Q: A serine at the start of a helix marks this site on a bacterial acyl carrier protein, a family that carries its phosphopantetheine arm on just such a residue. The binder is a nanobody, numbered sequentially along its chain.

Target: MTTLSRDQVREMMGEVLAAQGKELPANDDAQLSEIGFRSLDFSELALRVEDELDTELNFDAPGLRSIETVGDVLTFIDQLQQAS

Starting nanobody: QVQLVESGGGLVQAGGSLRLSCAVSGRTFMVDIVGWFRQAPGKEREFVAGIRWSDGRTYVADSAKGRFTISRDNAKNSVYLQMDSLKPEDTALYYCAADIFPPDDDVYEASEYSYWGQGTQVTVSS

A model of the two together, with the target as the first chain:
């Protein structure tokens, strides 16, 4: 079963932001609101993750609305991969 | 995909009232903050009011304070803007907008919202 590492997901997150002329800071404590990462960007990241895994993940899960930082996004996606 | 559909706009006399509705559909788990913005011709969009879906906390612009009330109906995935004591300067195109991530300090900024409705016109005659 294929899984994506934290670094692979971080790279994908950077690609989503770069497509919109935005930058992903190296620091995982960076606030999503400060870098301009919004719901639509998260939805795009989710599609890229699911496409790479060739499977669907249930993003309607505990912790979604508690996401504030880059690290929170990465941790949330890692947890979804472990649950599936 | 999240879809937002506004309704309830129209023509009203000064001092009157209108109730705007914003119906949210699609992947609604991607929404936590819903805001109302308005734009008069030649002006930038300005924040009117917002509500955080998860805890019901509300945010109201100074220009609307005491006159407008925002509420939600979680069963209908809808947000309402009750506008009382309307003035001609309230005339604008009113938009519903939504996102999940903005913290409380950023809810006032239109650039923080991913999803937008098409808008509903409110016209207040003197």
């Amino acid at each position: 079963m294929t899984t994506l590492s934290r670094d692979q997901v971080r790279e994908m997150m950077g690609e989503v932001l770069a497509a919109q002329g935005k930058e992903l800071p190296a620091n995982d404590d960076a606030q999503l609101s400060e870098i301009g990462f919004r719901s639509l960007d998260f939805s795009e990241l989710a599609l890229r993750v699911e496409d790479e895994l060739d499977t669907e993940l249930n993003f309607d899960a505990p912790g979604l609305r508690s996401i504030e930082t880059v690290g929170d996004v990465l941790t949330f996606i890692d947890q979804l991969q472990q649950a599936s | 995909q999240v879809q937002l559909v506004e309704s309830g706009g129209g023509l009203v006399q000064a001092g009157g009232s209108l109730r705007l509705s914003c119906a949210v559909s699609g992947r609604t788990f991607m929404v936590d903050i819903v805001g109302w913005f308005r734009q008069a011709p030649g002006k930038e969009r300005e924040f009117v009011a917002g509500i955080r879906w998860s805890d019901g906390r509300t945010y109201v612009a100074d220009s609307a304070k005491g006159r407008f009330t925002i509420s939600r109906d979680n069963a209908k995935n809808s947000v309402y803007l009750q506008m009382d004591s309307l003035k001609p300067e309230d005339t604008a195109l009113y938009y519903c907008a939504a996102d999940i991530f903005p913290p409380d300090d950023d809810v006032y900024e239109a650039s923080e919202y991913s999803y937008w409705g098409q808008g509903t016109q409110v016209t207040v005659s003197s």

How do they meet?

A: The serine is target S39, with R38 in the loop before it and L64 and R65 on a nearby helix. The nanobody approaches with CDR1 and CDR3. All structures and outcomes here are computed by structure prediction, and none is measured. Each candidate is compared with the parent, the best design so far.

Q: Does F29V+M30T+F101Y raise, lower or preserve predicted binding?

A: It lowers it sharply. In the parent's CDR1, F29 rests on target F59, D60 and L64, and M30 on S39 and F42. In CDR3, F101 sits among target L32, F37, R38, F42 and I67. The candidate has no reliable pose. Smaller side chains and an added hydroxyl may suit these largely oily patches poorly, but their effects cannot be separated.

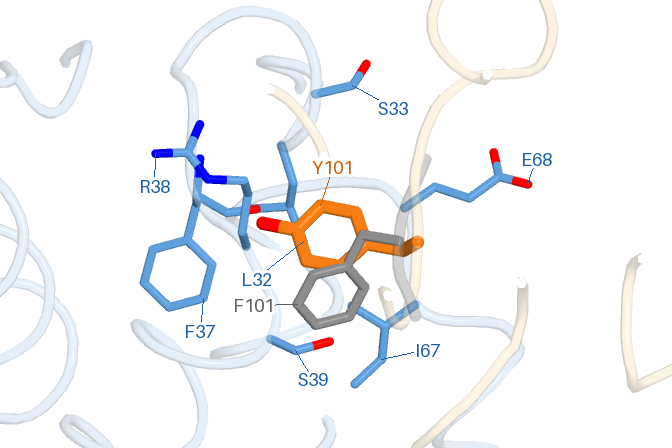
F101Y overlaid on the parent's pose near target L32, F37 and I67, with the old side chain gray, the new one orange and target residues blue. In every panel, a dashed line is a polar contact in that particular model; a bond that most other predictions lack is treated as absent in the text.

Q: Is S111T, in CDR3, predicted to be the better binder?

A: No, it is comparable, so the parent stays. Either residue hydrogen-bonds to target R38 through its own backbone, which probably makes the extra methyl irrelevant.

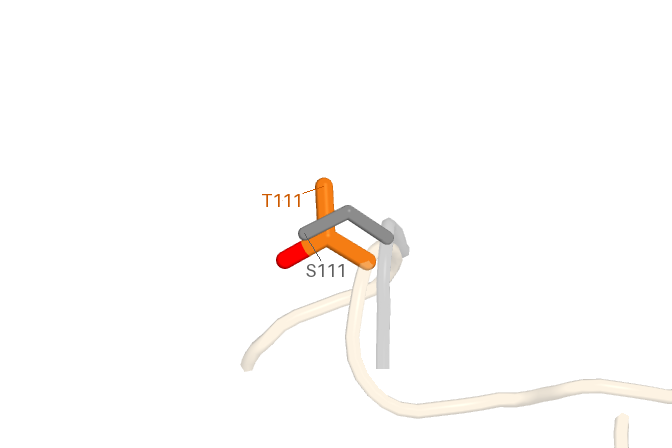
S111T, with no target residue near enough to draw.

Q: Characterise the predicted outcome of V31I, in CDR1.

A: Essentially unchanged binding, and it is not kept. Isoleucine retains valine's backbone hydrogen bond to target R65. Elsewhere, binder M30 gains contact with target S43, while binder D106 loses its hydrogen bond to S33.

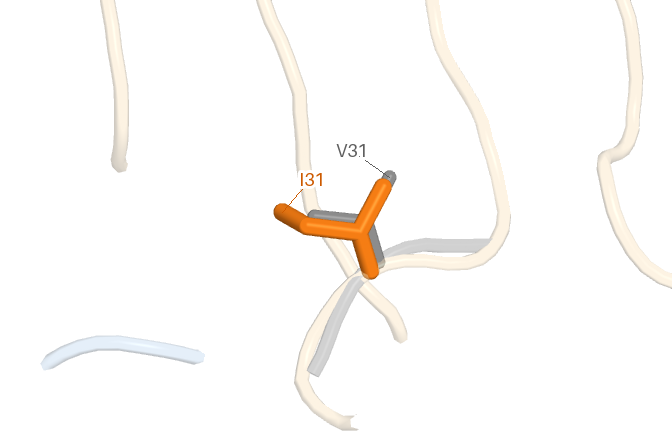
V31I, with no target residue within drawing range.

Q: What does F29D+D104N+E112R do to predicted binding?

A: It lowers it, and no dependable pose emerges. In the parent's CDR3, D104 has no steady target contact and E112 only grazes target S33 and R38. Putting a charge in place of the well-packed F29 ring is a plausible cause, though this candidate does not isolate it.

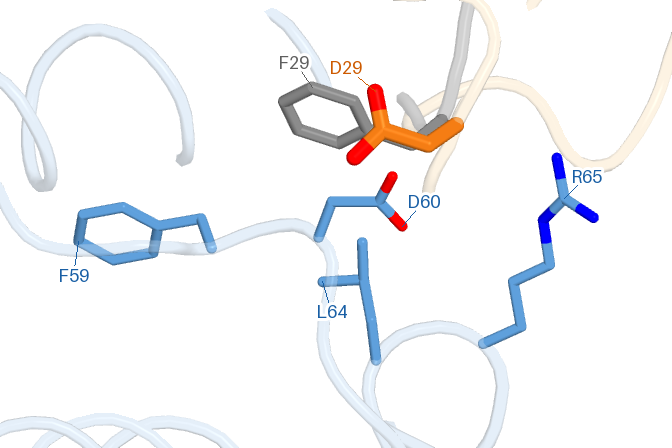
F29D overlaid on the parent's pose beside target F59, D60, L64 and R65.

Q: Is E112Q alone predicted to bind better?

A: Yes, far better, and it becomes the parent. Where glutamate hardly reaches the target, glutamine lies against S33 and hydrogen-bonds to its backbone. Binder D106 also settles against S33. The likely advantage is that an amide can donate a hydrogen bond, which a carboxylate cannot.

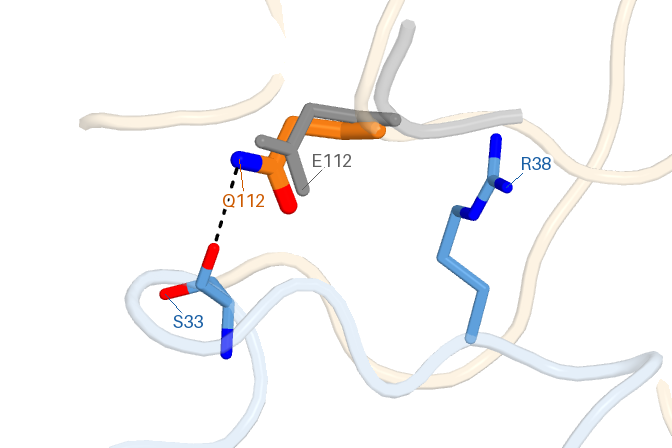
E112Q beside target S33 and R38.

Q: How would you characterise M30W+W53V+D99R?

A: Predicted binding is severely impaired. The parent's M30 and CDR3 residue D99 both hydrogen-bond to target S39, while W53 in CDR2 just brushes R65. The candidate cannot be placed with confidence. Tryptophan may crowd the serine, and arginine may be repelled by target R38, but neither is tested alone.

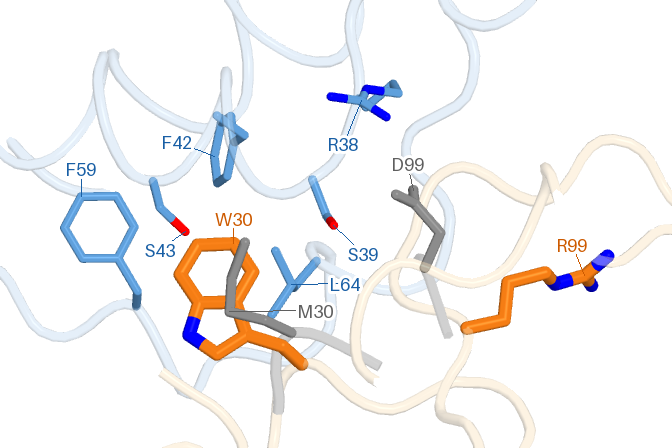
M30W and D99R near target R38, S39 and F42.

Q: Does F29D by itself raise, lower or preserve predicted binding?

A: It lowers it greatly. The ring's packing on target F59, D60 and L64 gives way to contact with N58 and a hydrogen bond to the F59 backbone. The pose shifts, and binder T28 and M30 lose their backbone bonds to target R65 and S39. Binder R27 gains salt bridges to target E50 and E56, which apparently cannot replace a hydrophobic anchor.

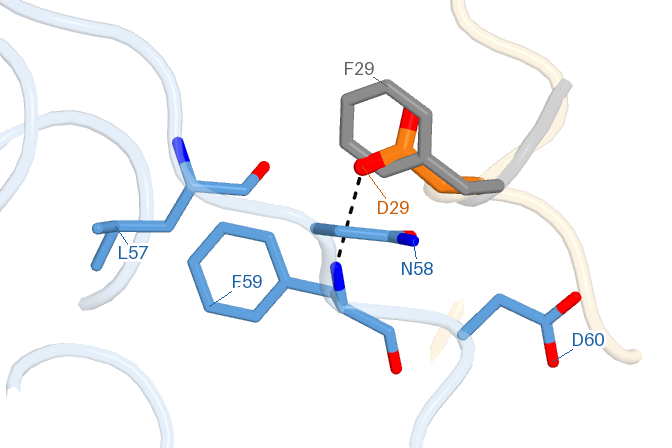
F29D near target N58, F59 and D60, with the parent overlaid on the new pose.

Q: Is D99E predicted to be the better binder?

A: No, it is predicted worse. Glutamate keeps aspartate's packing on target R38 and S39 and its hydrogen bonds to S39. However, binder D106 and Q112 lose their hold on target S33. In this parent, the longer side chain may nudge the rest of CDR3 out of place.

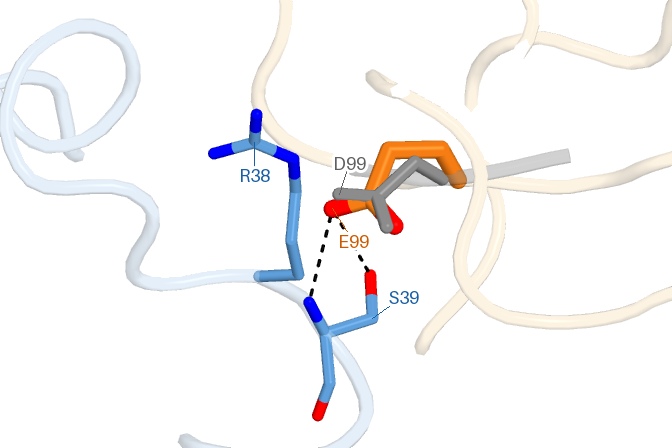
D99E beside target R38 and S39.

Q: Characterise the outcome of I100S, in CDR3.

A: Strongly impaired binding is predicted. Isoleucine lies against target S39, L64 and R65, with its backbone bonded to S39. Serine yields no trustworthy pose. It could offer the same backbone bond, so the missing hydrophobic bulk is the probable cause.

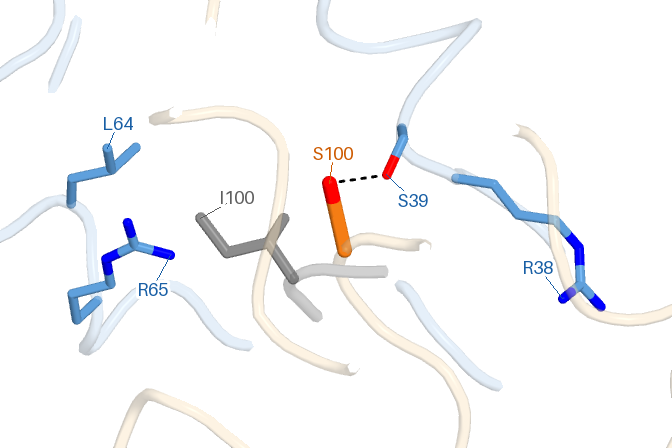
I100S among target R38, S39, L64 and R65.

Q: Which way does S54R+D99E+Y115L move predicted binding?

A: It raises it, making this the new parent. In CDR2, S54 scarcely meets target R65, whereas arginine lies along it and hydrogen-bonds to the backbone of R65 and I67. E99 keeps the S39 bonds and adds a salt bridge to target R38. L115, in CDR3, still touches target S39 but gives up tyrosine's contact with L40.

CDR1 adjusts too: R27 engages target E50 and L57, and F29 trades D60 for F42. Since D99E alone fares worse, its partners probably compensate for it or alter its setting, but no single change can take the credit.

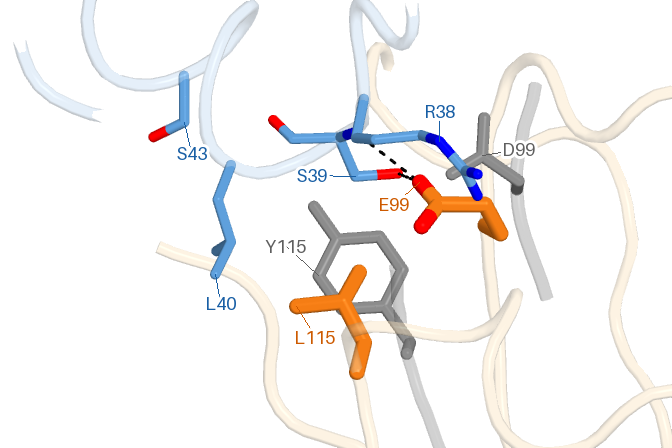
D99E and Y115L near target R38, S39, L40 and S43.

Q: Is R54K+I100L+F101Y predicted to improve on that parent?

A: No, it is predicted far worse. Lysine forms a salt bridge with target E68 but drops arginine's bonds to the R65 and I67 backbone. L100 keeps target S39 and F42 but loses R38, and Y101 keeps L32 and I67 but loses S33 and F37. Binder D32 also loses a salt bridge to target R65. These conservative swaps seem to loosen the fit together.

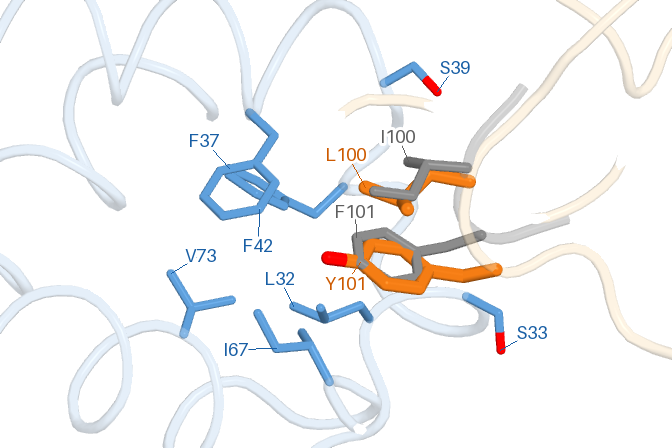
F101Y and I100L near target L32, F37, S39, F42 and I67.

Q: What is the predicted outcome of F29L+F101H+P103N?

A: Heavily impaired binding, with no credible pose. The parent's F29 sits among target F42, A46, F59 and L64, its F101 against L32, S33, F37 and I67, and its P103, also in CDR3, on S33. Less bulk at the first position and more polarity at the others could each weaken packing.

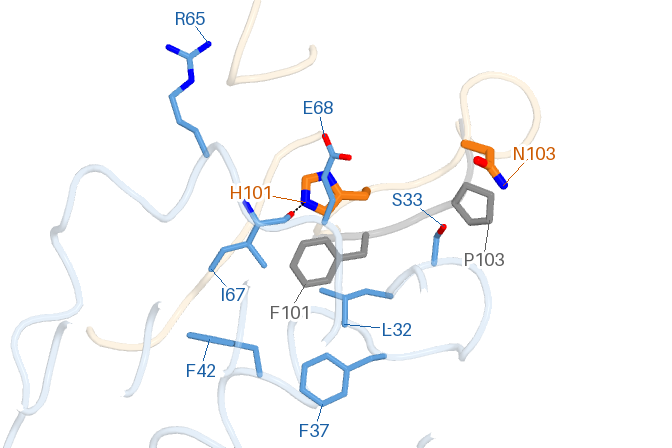
F101H and P103N near target L32, S33, F37 and I67.

Q: Does M30T+Q112E+S114Y raise, lower or preserve predicted binding?

A: It lowers it. T30 keeps methionine's contacts with target S39 and S43, and Y114 in CDR3 rests on L40 as serine does. Q112, which in this parent hydrogen-bonds to target R38, becomes a glutamate that forms a salt bridge there. Only binder R27's bond to the target L57 backbone disappears, so the contacts explain little. The direction agrees with the earlier preference for Q112, without isolating it.

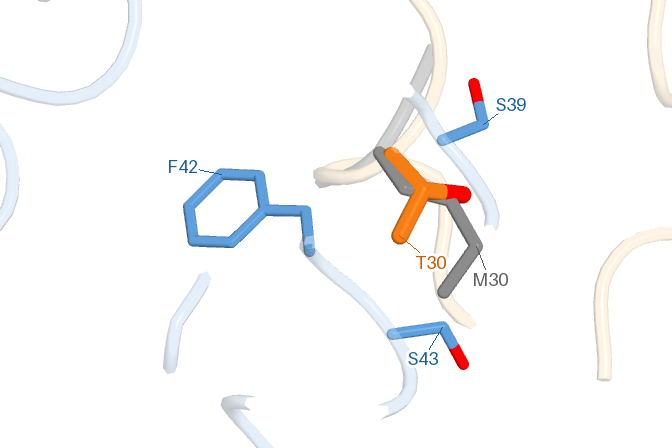
M30T beside target S39, F42 and S43.

Q: Is F29L alone predicted to be the better binder?

A: No, far worse. Phenylalanine spans target F42, A46, F59 and L64, while leucine gives no convincing pose. Being hydrophobic is apparently insufficient, and the ring's size or flat shape seems to matter. This change could by itself account for the F29L+F101H+P103N result.

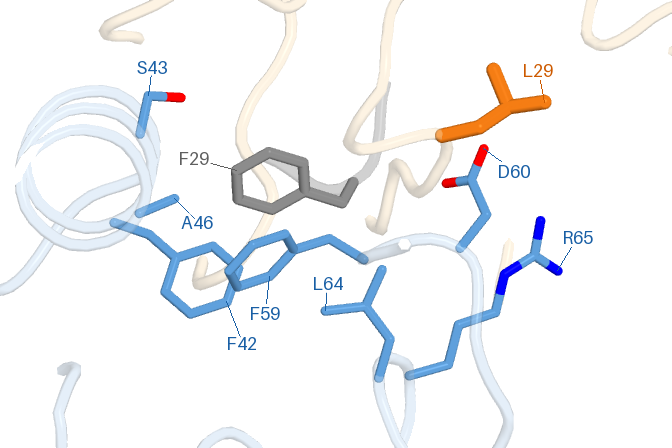
F29L among target F42, A46, F59 and L64.

Q: Characterise the predicted outcome of T28G+F101M+L115I.

A: Greatly impaired binding, and the pose is uncertain. In the parent, T28 in CDR1 bonds to target R65 through its backbone, F101 covers the L32, F37 and I67 patch, and L115 touches S39. Glycine may slacken the loop and methionine may fill the patch less well, but the cause is unresolved.

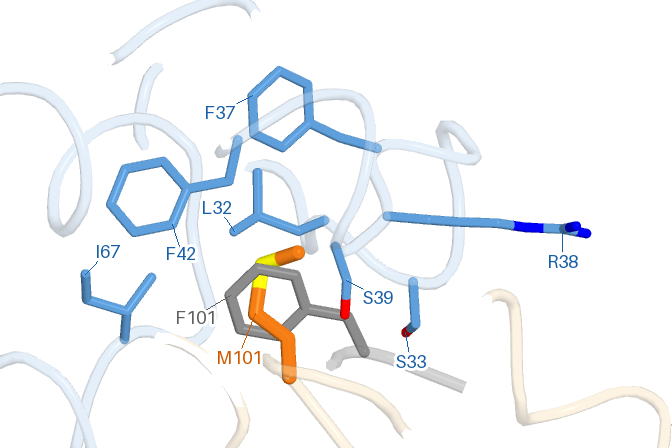
F101M near target L32, F37, F42 and I67.

Q: What does R54M do to predicted binding?

A: It lowers it steeply. Methionine still lies along target R65 but cannot make arginine's hydrogen bonds to the R65 and I67 backbone. Other contacts rearrange, with binder T28 losing its bond to R65 as F29 gains one. This suggests that arginine's polar tip matters beyond the packing of its stem.

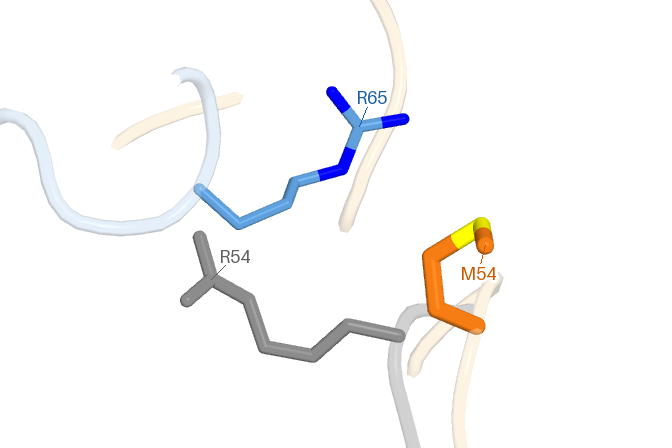
R54M beside target R65, with the parent overlaid on the new pose.

Q: Is V31E predicted to be the better binder?

A: No, it is predicted far worse, with no well-defined pose. Valine's link to target R65 is through its backbone, so that contact does not explain the drop. Since isoleucine is tolerated in the starting design, this position may need a nonpolar side chain to support CDR1.

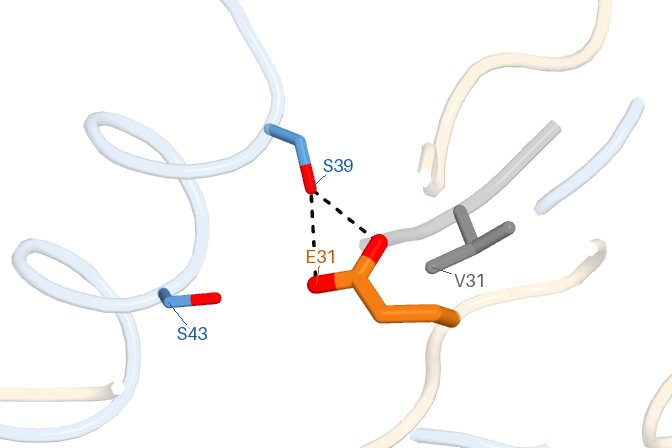
V31E near target S39 and S43.

Q: Which design is best overall?

A: The one carrying S54R+D99E+E112Q+Y115L. It is predicted to bind far better than the start, with a moderately confident interface.

Final nanobody: QVQLVESGGGLVQAGGSLRLSCAVSGRTFMVDIVGWFRQAPGKEREFVAGIRWRDGRTYVADSAKGRFTISRDNAKNSVYLQMDSLKPEDTALYYCAAEIFPPDDDVYEASQYSLWGQGTQVTVSS

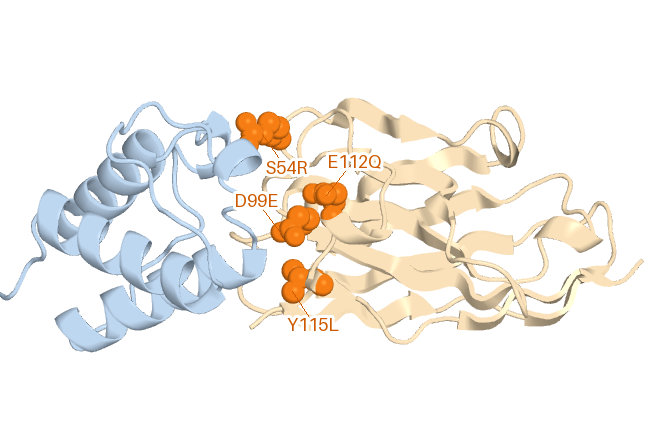
The final complex, with the target pale blue, the binder pale orange and side chains that differ from the start as orange spheres.

Q: What does this target want from a binder?

A: The predictions favor hydrophobic anchors with well-placed hydrogen bonds. Binder position 29 wants phenylalanine against target F42, A46, F59 and L64, and position 100 a bulky nonpolar residue such as isoleucine beside S39. F101 covers target L32, F37 and I67, though its replacements appear only in combinations.

Around these, the predictions favor arginine at binder 54 to reach the target backbone at R65 and I67, and glutamine at 112 near S33 and R38. An acid at 99 engages target R38 and S39, with glutamate favored only in the company of R54 and L115. Binder 28, 30 and 31 contribute backbone bonds to target R65 and S39.

They argue against shrinking or charging binder 29, a small polar residue at 100, an acid at 31 and removing the hydrogen-bond donors at 54. A new salt bridge is no assurance of better predicted binding when packing or backbone bonds are lost with it.